Substitutions in a nanobody against a carrier domain-containing protein

The surface that this nanobody covered on its target, a carrier domain-containing protein, ran along a helix, through the following loop and onto a short helical stretch. It mixed hydrophobic side chains with charged ones. Every statement about binding here rests on predicted structures, and neither structures nor outcomes were measured.

Target sequence: MSTIRELLTELTGTSEYAEKLSDDTDLAASGIDSGDLVRLILLVERHTGVEITAQDMEKLSTIADYERFLADRAGSAPQPGSA

Starting nanobody: QVQLQESGGGLVQAGGSLRLSCAASGGISSLLTMAWFRQAPGKAREFAAGINLILGDTDYEDSVKGRFTISRDNAKNTMYLQMNSLKPEDTAVYYCAASESFLTKRRLEADAYKYWGKGTQVTVSS

Predicted structure:
């Protein structure tokens, strides 16, 4: 299970929702309200340590967008075990 | 460009109250976090209170909890710090700070904040 799906599971309290979403499904259109989408951002930041700005949020609509965003940041963000 | 302007500082007796304001202007729609920091003479700038501009959640340094209240007025693009039961230890320059990120792990770190006001002096006499 991807990190984003794990965090969606934490947010919603069930893995069924996260497992049924396509990587390309617009999360805002999938039944998650705007407050929960912000809470997803907070969970991603806490879990990964990557900062997400308002400008970044405009580009984060799908699980795939989040995964690509995190992958792009992996080369510039502190990694586990680097300290 | 985001600009922050503090006001409401001054001299007050111990036990008194002050309300600080921070007016934000410029590209403020990108802001996700605002905070008050304070710097006492000879000390580092320290977090006092912060607010998530989207969810409204607040956070406070332990020594001000119960005495200080951070709030905002979205219509005026203004953040406030209501300071009650002031003590001489609260004497400091108070700075308004803002970020385009939620700063989930770095909210207490002054160097995480991109935008700063010039500060307003608060002096609490005994």
């Amino acid at each position: 299970m991807s990190t984003i799906r794990e965090l969606l599971t934490e947010l919603t309290g069930t893995s069924e929702y996260a497992e049924k979403l396509s990587d390309d499904t617009d999360l805002a259109a999938s039944g998650i309200d705007s407050g929960d989408l912000v809470r997803l951002i907070l969970l991603v930041e806490r879990h990964t340590g990557v900062e997400i700005t308002a400008q970044d949020m405009e580009k984060l609509s799908t699980i795939a967008d989040y995964e690509r965003f995190l992958a792009d940041r992996a080369g510039s963000a502190p990694q586990p075990g680097s300290a | 460009q985001v600009q922050l302007q503090e006001s409401g500082g001054g001299l007050v007796q111990a036990g008194g109250s002050l309300r600080l304001s921070c007016a934000a202007s410029g590209g403020i729609s990108s802001l996700l976090t605002m905070a008050w920091f304070r710097q006492a003479p000879g000390k580092a700038r320290e977090f006092a209170a912060g607010i998530n501009l989207i969810l409204g959640d607040t956070d406070y340094e332990d020594s001000v909890k119960g005495r200080f209240t951070i709030s905002r007025d979205n219509a005026k693009n203004t953040m406030y710090l209501q300071m009650n039961s002031l003590k001489p230890e609260d004497t400091a320059v108070y700075y308004c700070a803002a970020s385009e990120s939620f700063l989930t792990k770095r909210r207490l770190e002054a160097d995480a904040y991109k935008y700063w006001g010039k500060g307003t002096q608060v002096t609490v006499s005994s």

Numbering is sequential along each chain and follows no antibody scheme. In the starting model, CDR3 supplied most of the contacts, reaching the target's Val38, Ile41, Leu42 and Met57 as well as its charged Glu45, Arg46 and Glu51. CDR2 lay against the helix around Val38, and CDR1 met Ala54. All substitutions were in the nanobody, and each trial was built on and compared with the running best.

1. With S30D and I54M, the modelled interaction got stronger. In CDR2, Ile54 had rested on the target's Val38, and the longer, flexible Met54 kept that contact while also reaching Met57. In CDR1, Asp30 sat more closely against the target's Ala54 than serine had, though it brought a negative charge near Glu58. Wider hydrophobic coverage is a plausible explanation, but neither substitution was tested alone. Both were carried forward.

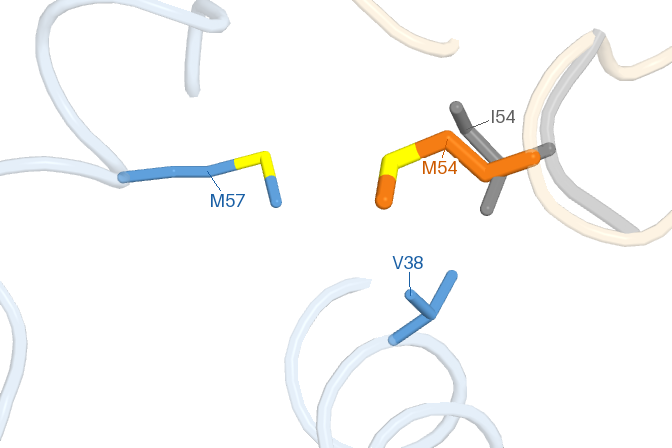
I54M beside the target's Val38 and Met57, with the old side chain in gray, the new one in orange and target residues in blue. Here and below, any dashes link polar atoms that lie close in one sampled model; a bond that most other predictions lack is treated as absent in the text.

2. E100Y was predicted to diminish binding sharply. Glu100, in CDR3, had formed a backbone-to-backbone hydrogen bond with the target's Ala54, whereas the tyrosine variant could not be placed reliably on the target. Tyrosine has the same backbone groups, so the ring or the lost charge may have disturbed the loop's shape. Glu100 stayed.

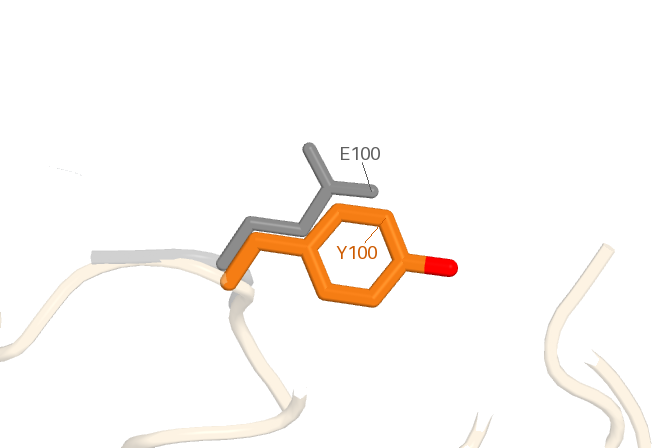
E100Y, with no target residue near enough to be drawn.

3. L32F scored far below the running best. Leu32, in CDR1, had nestled against the target's Thr53, Ala54 and Met57, and with phenylalanine no dependable binding arrangement emerged. Both side chains are hydrophobic, which suggests that size or shape mattered here. Leucine was retained.

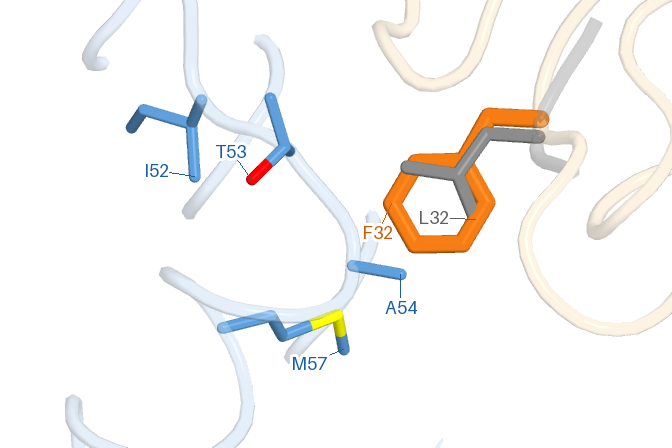
L32F with the target's Ile52, Thr53, Ala54 and Met57.

4. Predicted affinity was much lower with K105Y. Lys105, in CDR3, had lain along the target's Arg46 and hydrogen-bonded to its backbone. A flexible, positively charged side chain suits the exposed carbonyl oxygens at the end of a helix, and a neutral ring probably served less well. The variant's position on the target was uncertain, and it was dropped.

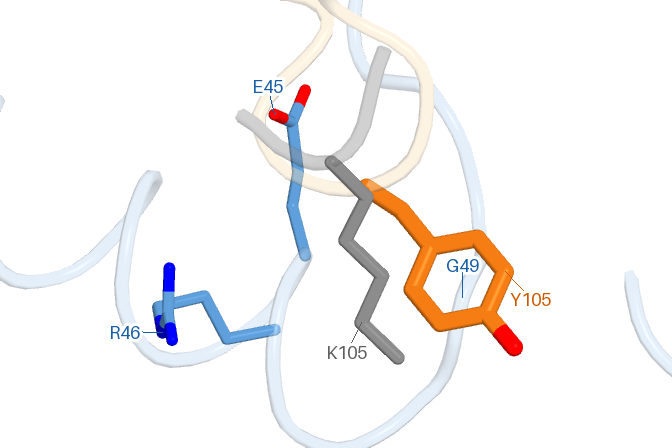
K105Y near the target's Glu45, Arg46 and Gly49.

5. The combination of S101T, F102Y and K105D was expected to hurt binding badly. In the running best, Ser101 touched the target's Glu51, Phe102 sat among Val38, Ile41, Leu42 and Met57, and Lys105 bonded to the Arg46 backbone. The variant gave no trustworthy complex. A hydroxyl in a hydrophobic patch and a negative charge near carbonyl oxygens are both plausible liabilities, but their effects could not be separated. None of the three was kept.

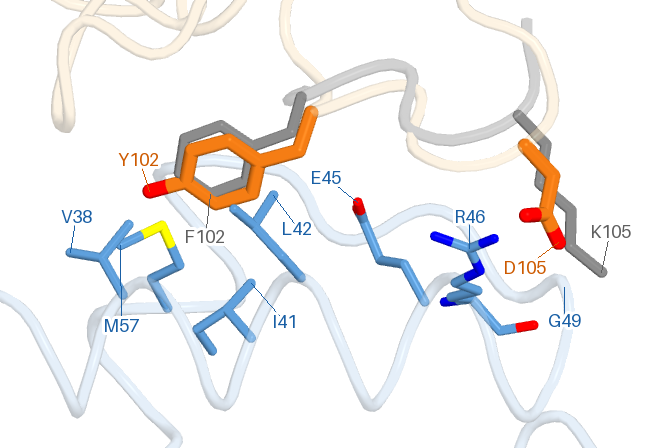
F102Y and K105D with the target's Val38, Ile41, Leu42, Glu45, Arg46, Gly49 and Met57.

6. With N52S, S101T and L103I, the modelled interaction became much weaker. Asn52, in CDR2, had only grazed the target's Leu42, Ser101 had rested on Glu51, and Leu103 had brushed Glu45 and Glu51. Such light contacts do not explain why the variant lacked a reliable placement, although adjacent branch points near the CDR3 backbone might have altered the loop. The running best was unchanged.

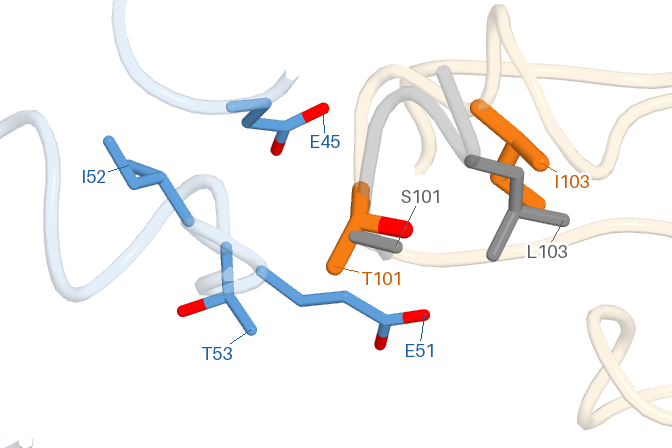
S101T and L103I laid onto the earlier design's pose, with the target's Glu45, Glu51, Ile52 and Thr53.

7. T104V was predicted to boost binding. Thr104, in CDR3, had hydrogen-bonded to the target's Glu45 through both backbone and side chain, while lying against Glu45 and Arg46. Valine has nearly the same shape, with a methyl in place of the hydroxyl. It gave up those bonds, stayed against both residues and added Leu42, while the nanobody's Asp30 eased away from Ala54. Hydrophobic contact apparently outweighed hydrogen bonds that water could also supply. Val104 joined the running best.

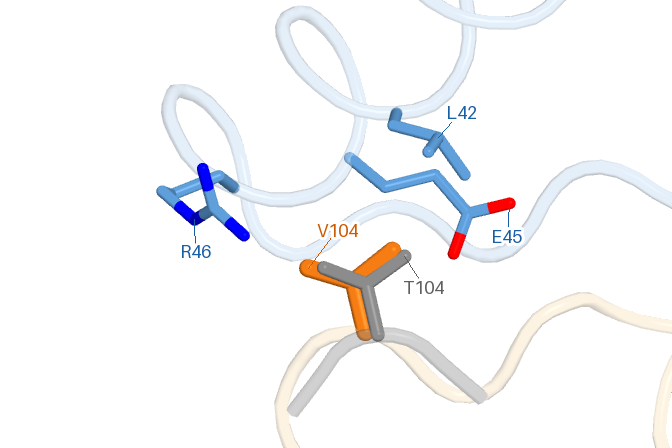
T104V against the target's Leu42, Glu45 and Arg46.

8. D30M, L55D and S101T together scored well below the running best. Met30 settled on the target's Gln55, and Thr101 kept serine's hydrogen bond to Glu51 while extending to Ile52 and Thr53. However, Leu55 in CDR2 had covered the target's Gly35, Val38 and Arg39, and Asp55 merely skimmed Leu42. The nanobody's Met54 also lost Met57, Phe102 lost Val38, and Glu100 lost its backbone bond to Ala54. Placing a charge by the hydrophobic patch is the likeliest cause, though it was not isolated. The set was discarded.

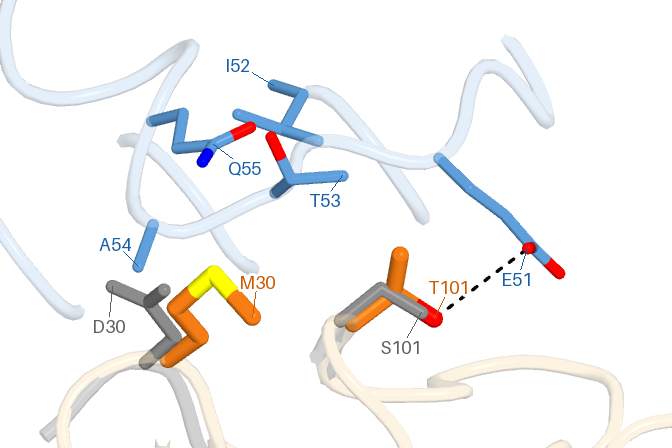
S101T and D30M with the target's Glu51, Ile52, Thr53, Ala54 and Gln55.

9. L103I on its own lowered predicted affinity greatly. Leu103 had made only glancing contact with the target's Glu45 and Glu51, yet its isomer left the complex poorly defined. The contacts offer no explanation. Isoleucine branches closer to the backbone, so it may have changed how CDR3 held the neighbouring Phe102 and Val104. Leu103 stayed.

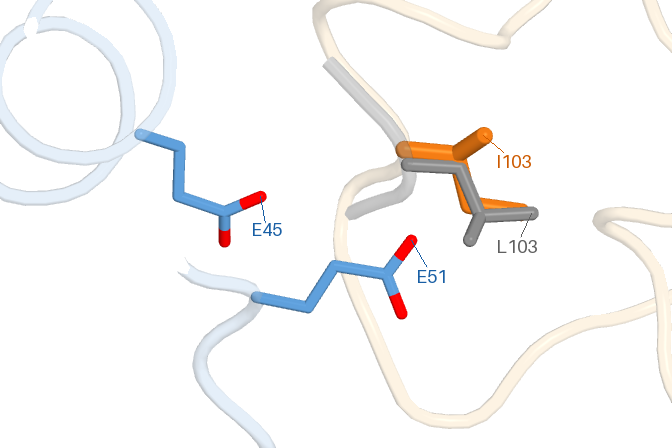
L103I near the target's Glu45 and Glu51.

10. Pairing L32F with K105E was expected to hurt binding severely. Leu32 had rested on the target's Thr53 and Ala54, while Lys105 had bonded to the Arg46 backbone and touched Arg46 and Gly49. No convincing complex was predicted for the variant. Glutamate cannot donate a side-chain hydrogen bond to a carbonyl, but L32F had already scored poorly alone, so the cost of the charge reversal was unclear. Neither was adopted.

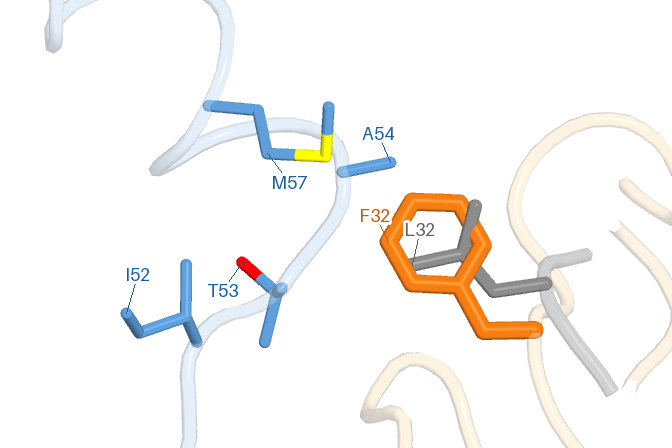
L32F alongside the target's Ile52, Thr53, Ala54 and Met57.

11. The modelled interaction got far weaker with L32I, L55A and L103Y. These reshaped the side chain on the target's Thr53 and Ala54, shortened the one covering Gly35, Val38 and Arg39, and put a ring near Glu45 and Glu51. The variant could not be positioned with confidence, and with all three CDRs altered, no single cause could be assigned. All three leucines remained.

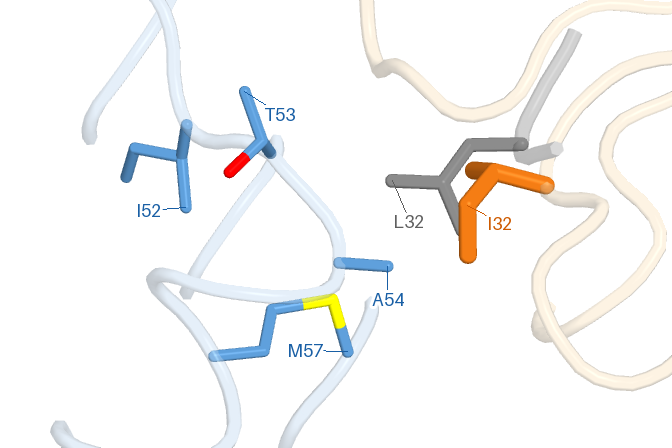
L32I with the target's Ile52, Thr53, Ala54 and Met57.

12. L32G with R106K was predicted to diminish binding by a wide margin. Glycine removed the side chain that had met the target's Thr53 and Ala54. Arg106, in CDR3, had formed a salt bridge with the target's Glu51, and lysine keeps the charge but has less reach and fewer hydrogen-bond donors. Either loss might account for the variant's uncertain placement, and it was set aside.

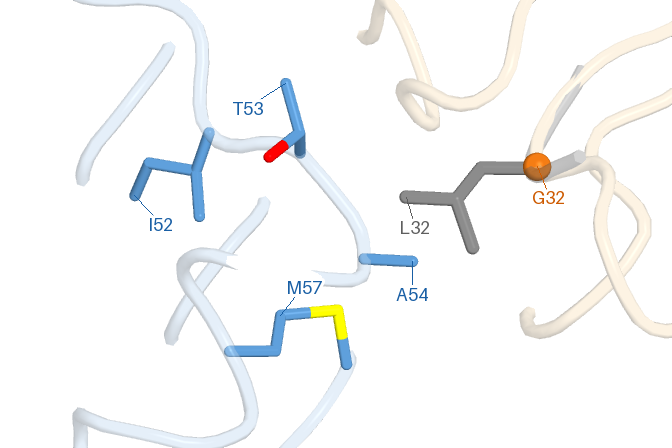
L32G laid onto the earlier design's pose, with the target's Ile52, Thr53, Ala54 and Met57.

13. Predicted affinity fell steeply with D30G, S101L and V104L. Asp30 had been only marginally in contact with the target's Ala54 and Gln55. Ser101 had hydrogen-bonded to Glu51, which a leucine side chain cannot do, and Val104 had fitted against Leu42, Glu45 and Arg46, where leucine may have been too long. With no reliable model of the complex, these remain guesses. Nothing was carried forward.

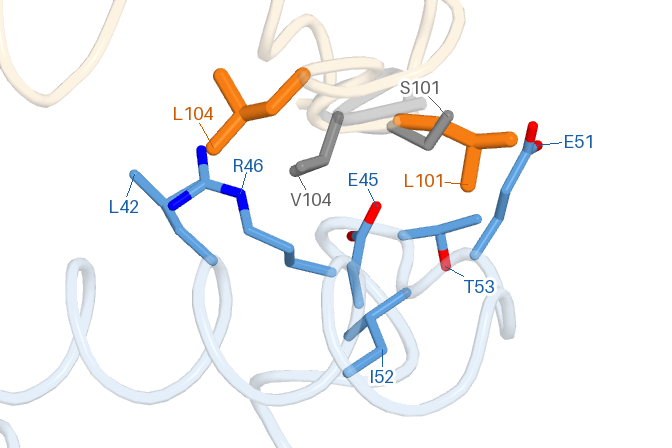
V104L and S101L laid onto the earlier design's pose, with the target's Leu42, Glu45, Arg46, Glu51, Ile52 and Thr53.

14. K105R scored above the running best. Lysine had hydrogen-bonded to the backbone of the target's Arg46, whereas arginine bonded to the backbones of both Arg46 and His47. It stayed against Gly49, though it no longer lay along Arg46. The broad guanidinium group can span neighbouring carbonyls, so it probably capped the end of the helix more fully while preserving the positive charge. Arg105 was kept.

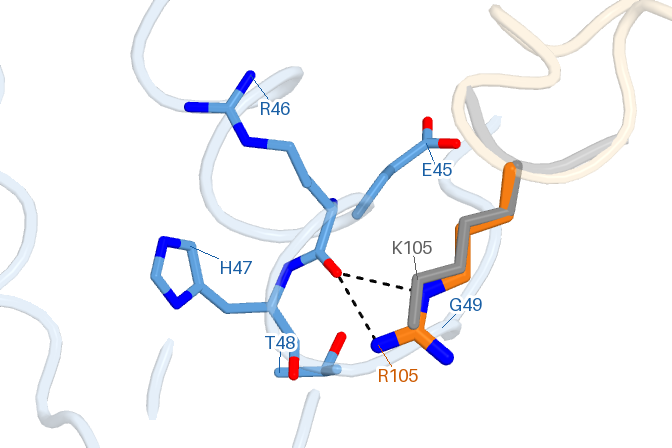
K105R with the target's Glu45, Arg46, His47, Thr48 and Gly49.

15. L103I, now alongside Arg105, was predicted to diminish binding greatly. Where leucine had hardly met the target, Ile103 rested on Glu51 and made a backbone hydrogen bond to Glu45. The nanobody's Val104 also gained a backbone bond to Glu45, Ser101 reached Thr53, and Arg105 lay against Arg46. These gains do not explain the result, and they show that extra contacts need not mean higher predicted affinity. Leucine was retained.

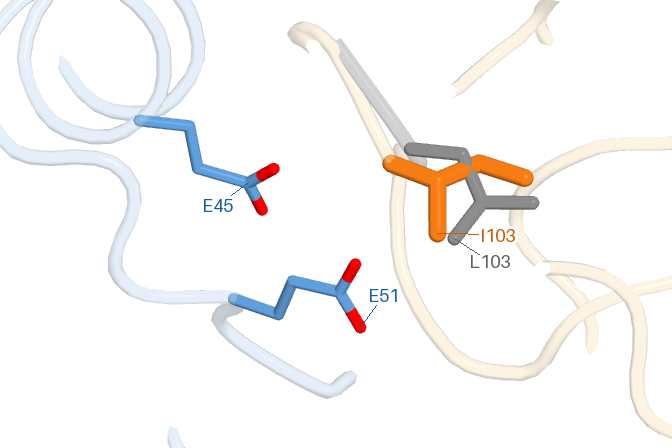
L103I with the target's Glu45 and Glu51.

16. I28T, S101T and A110P together were expected to help binding. Thr101 preserved serine's hydrogen bond to the target's Glu51 and, with its extra methyl, fitted against Glu51, Ile52 and Thr53. Positions 28 in CDR1 and 110 in CDR3 had no lasting target contact before or after, although proline could have stiffened its loop. Thr101 offers the most direct explanation but cannot take sole credit, since it was never tried alone and had appeared in poorly scoring combinations. All three entered the running best.

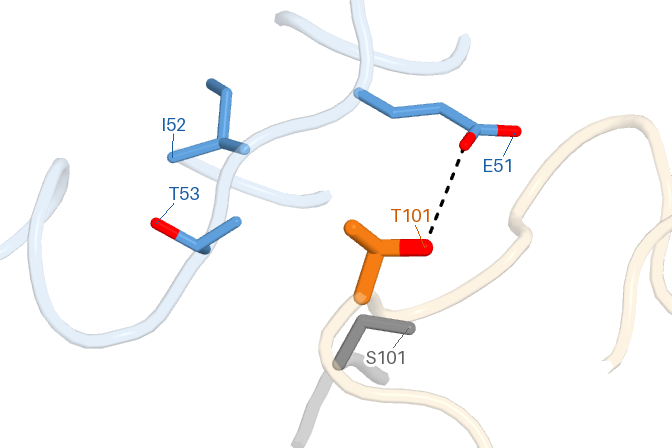
S101T against the target's Glu51, Ile52 and Thr53.

17. With L32F and E100M, the modelled interaction was much weaker. Phe32 touched the target's Thr53 and Ala54 as leucine had, and Met100, like Glu100 by this stage, only skirted Ile52, Thr53 and Ala54. Elsewhere, the nanobody's Asp30 gained contact with Ala54, and Leu103 and Val104 gained backbone bonds to Glu45, but Met54 and Phe102 both lost the target's Met57. A shift away from that part of the hydrophobic patch may have been the cost. Both substitutions were dropped.

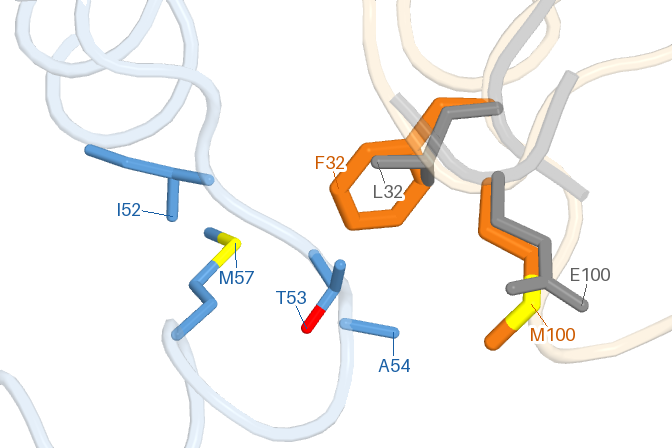
L32F and E100M with the target's Ile52, Thr53, Ala54 and Met57.

18. R105Y scored far below the running best. Tyrosine still hydrogen-bonded to the backbone of the target's Arg46 and lay against Arg46 and Gly49, but it lacked arginine's bond to His47. The nanobody's Thr101 also lost its hydrogen bond to Glu51. As with K105Y, the result suggests that a neutral ring was a poor replacement for a flexible positive side chain at this helix end. Arg105 stayed.

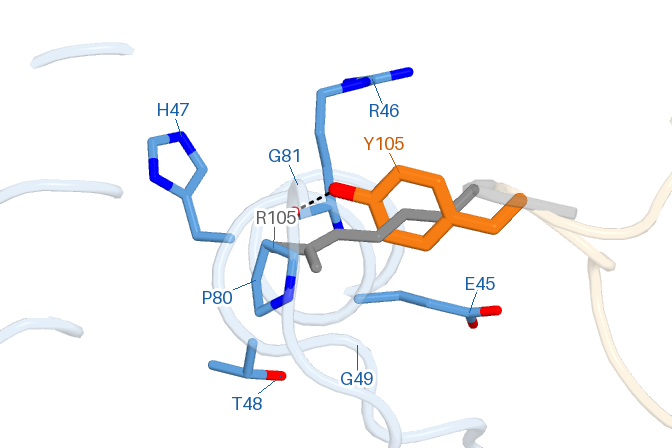
R105Y with the target's Glu45, Arg46, His47, Thr48, Gly49, Pro80 and Gly81.

The best design overall came from trial 16 and carried I28T, S30D, I54M, S101T, T104V, K105R and A110P. It scored far above the starting nanobody, and its interface was predicted with confidence.

Final nanobody: QVQLQESGGGLVQAGGSLRLSCAASGGTSDLLTMAWFRQAPGKAREFAAGINLMLGDTDYEDSVKGRFTISRDNAKNTMYLQMNSLKPEDTAVYYCAASETFLVRRRLEPDAYKYWGKGTQVTVSS

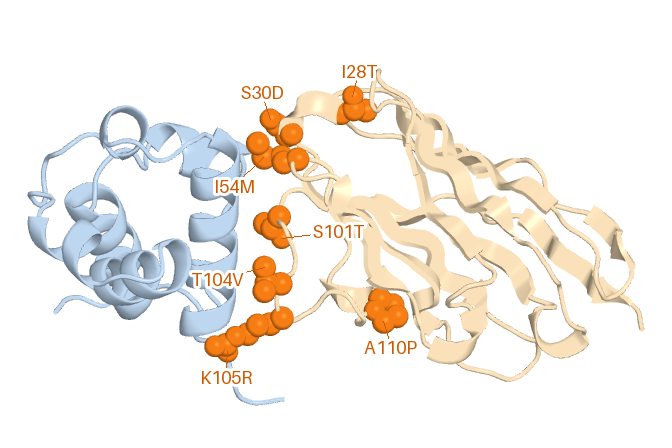
The whole final complex, with the target in pale blue, the nanobody in pale orange and the side chains that differ from the start as orange spheres.

For this target, the predictions favor hydrophobic coverage of Val38, Ile41, Leu42 and Met57. The nanobody's Phe102 provided the core of it, supported by a flexible methionine at 54, leucine at 55 and a compact valine at 104, while Leu32 covered the target's Thr53 and Ala54. Along the polar edge, they favor a small hydroxyl-bearing residue at 101 and arginine at 106 for the target's Glu51, plus arginine at 105 for the backbone of Arg46 and His47.

The clearest things to avoid, because each sharply lowered predicted affinity alone, are phenylalanine at 32, tyrosine at 100 or 105, and isoleucine at 103. Acidic residues at 55 or 105, tyrosine at 102 and lysine at 106 also look unfavorable, though they were seen only in combinations. Positions 100 and 103 ended up with little target contact, yet the predictions favor leaving them as glutamate and leucine, possibly because they help CDR3 hold its shape.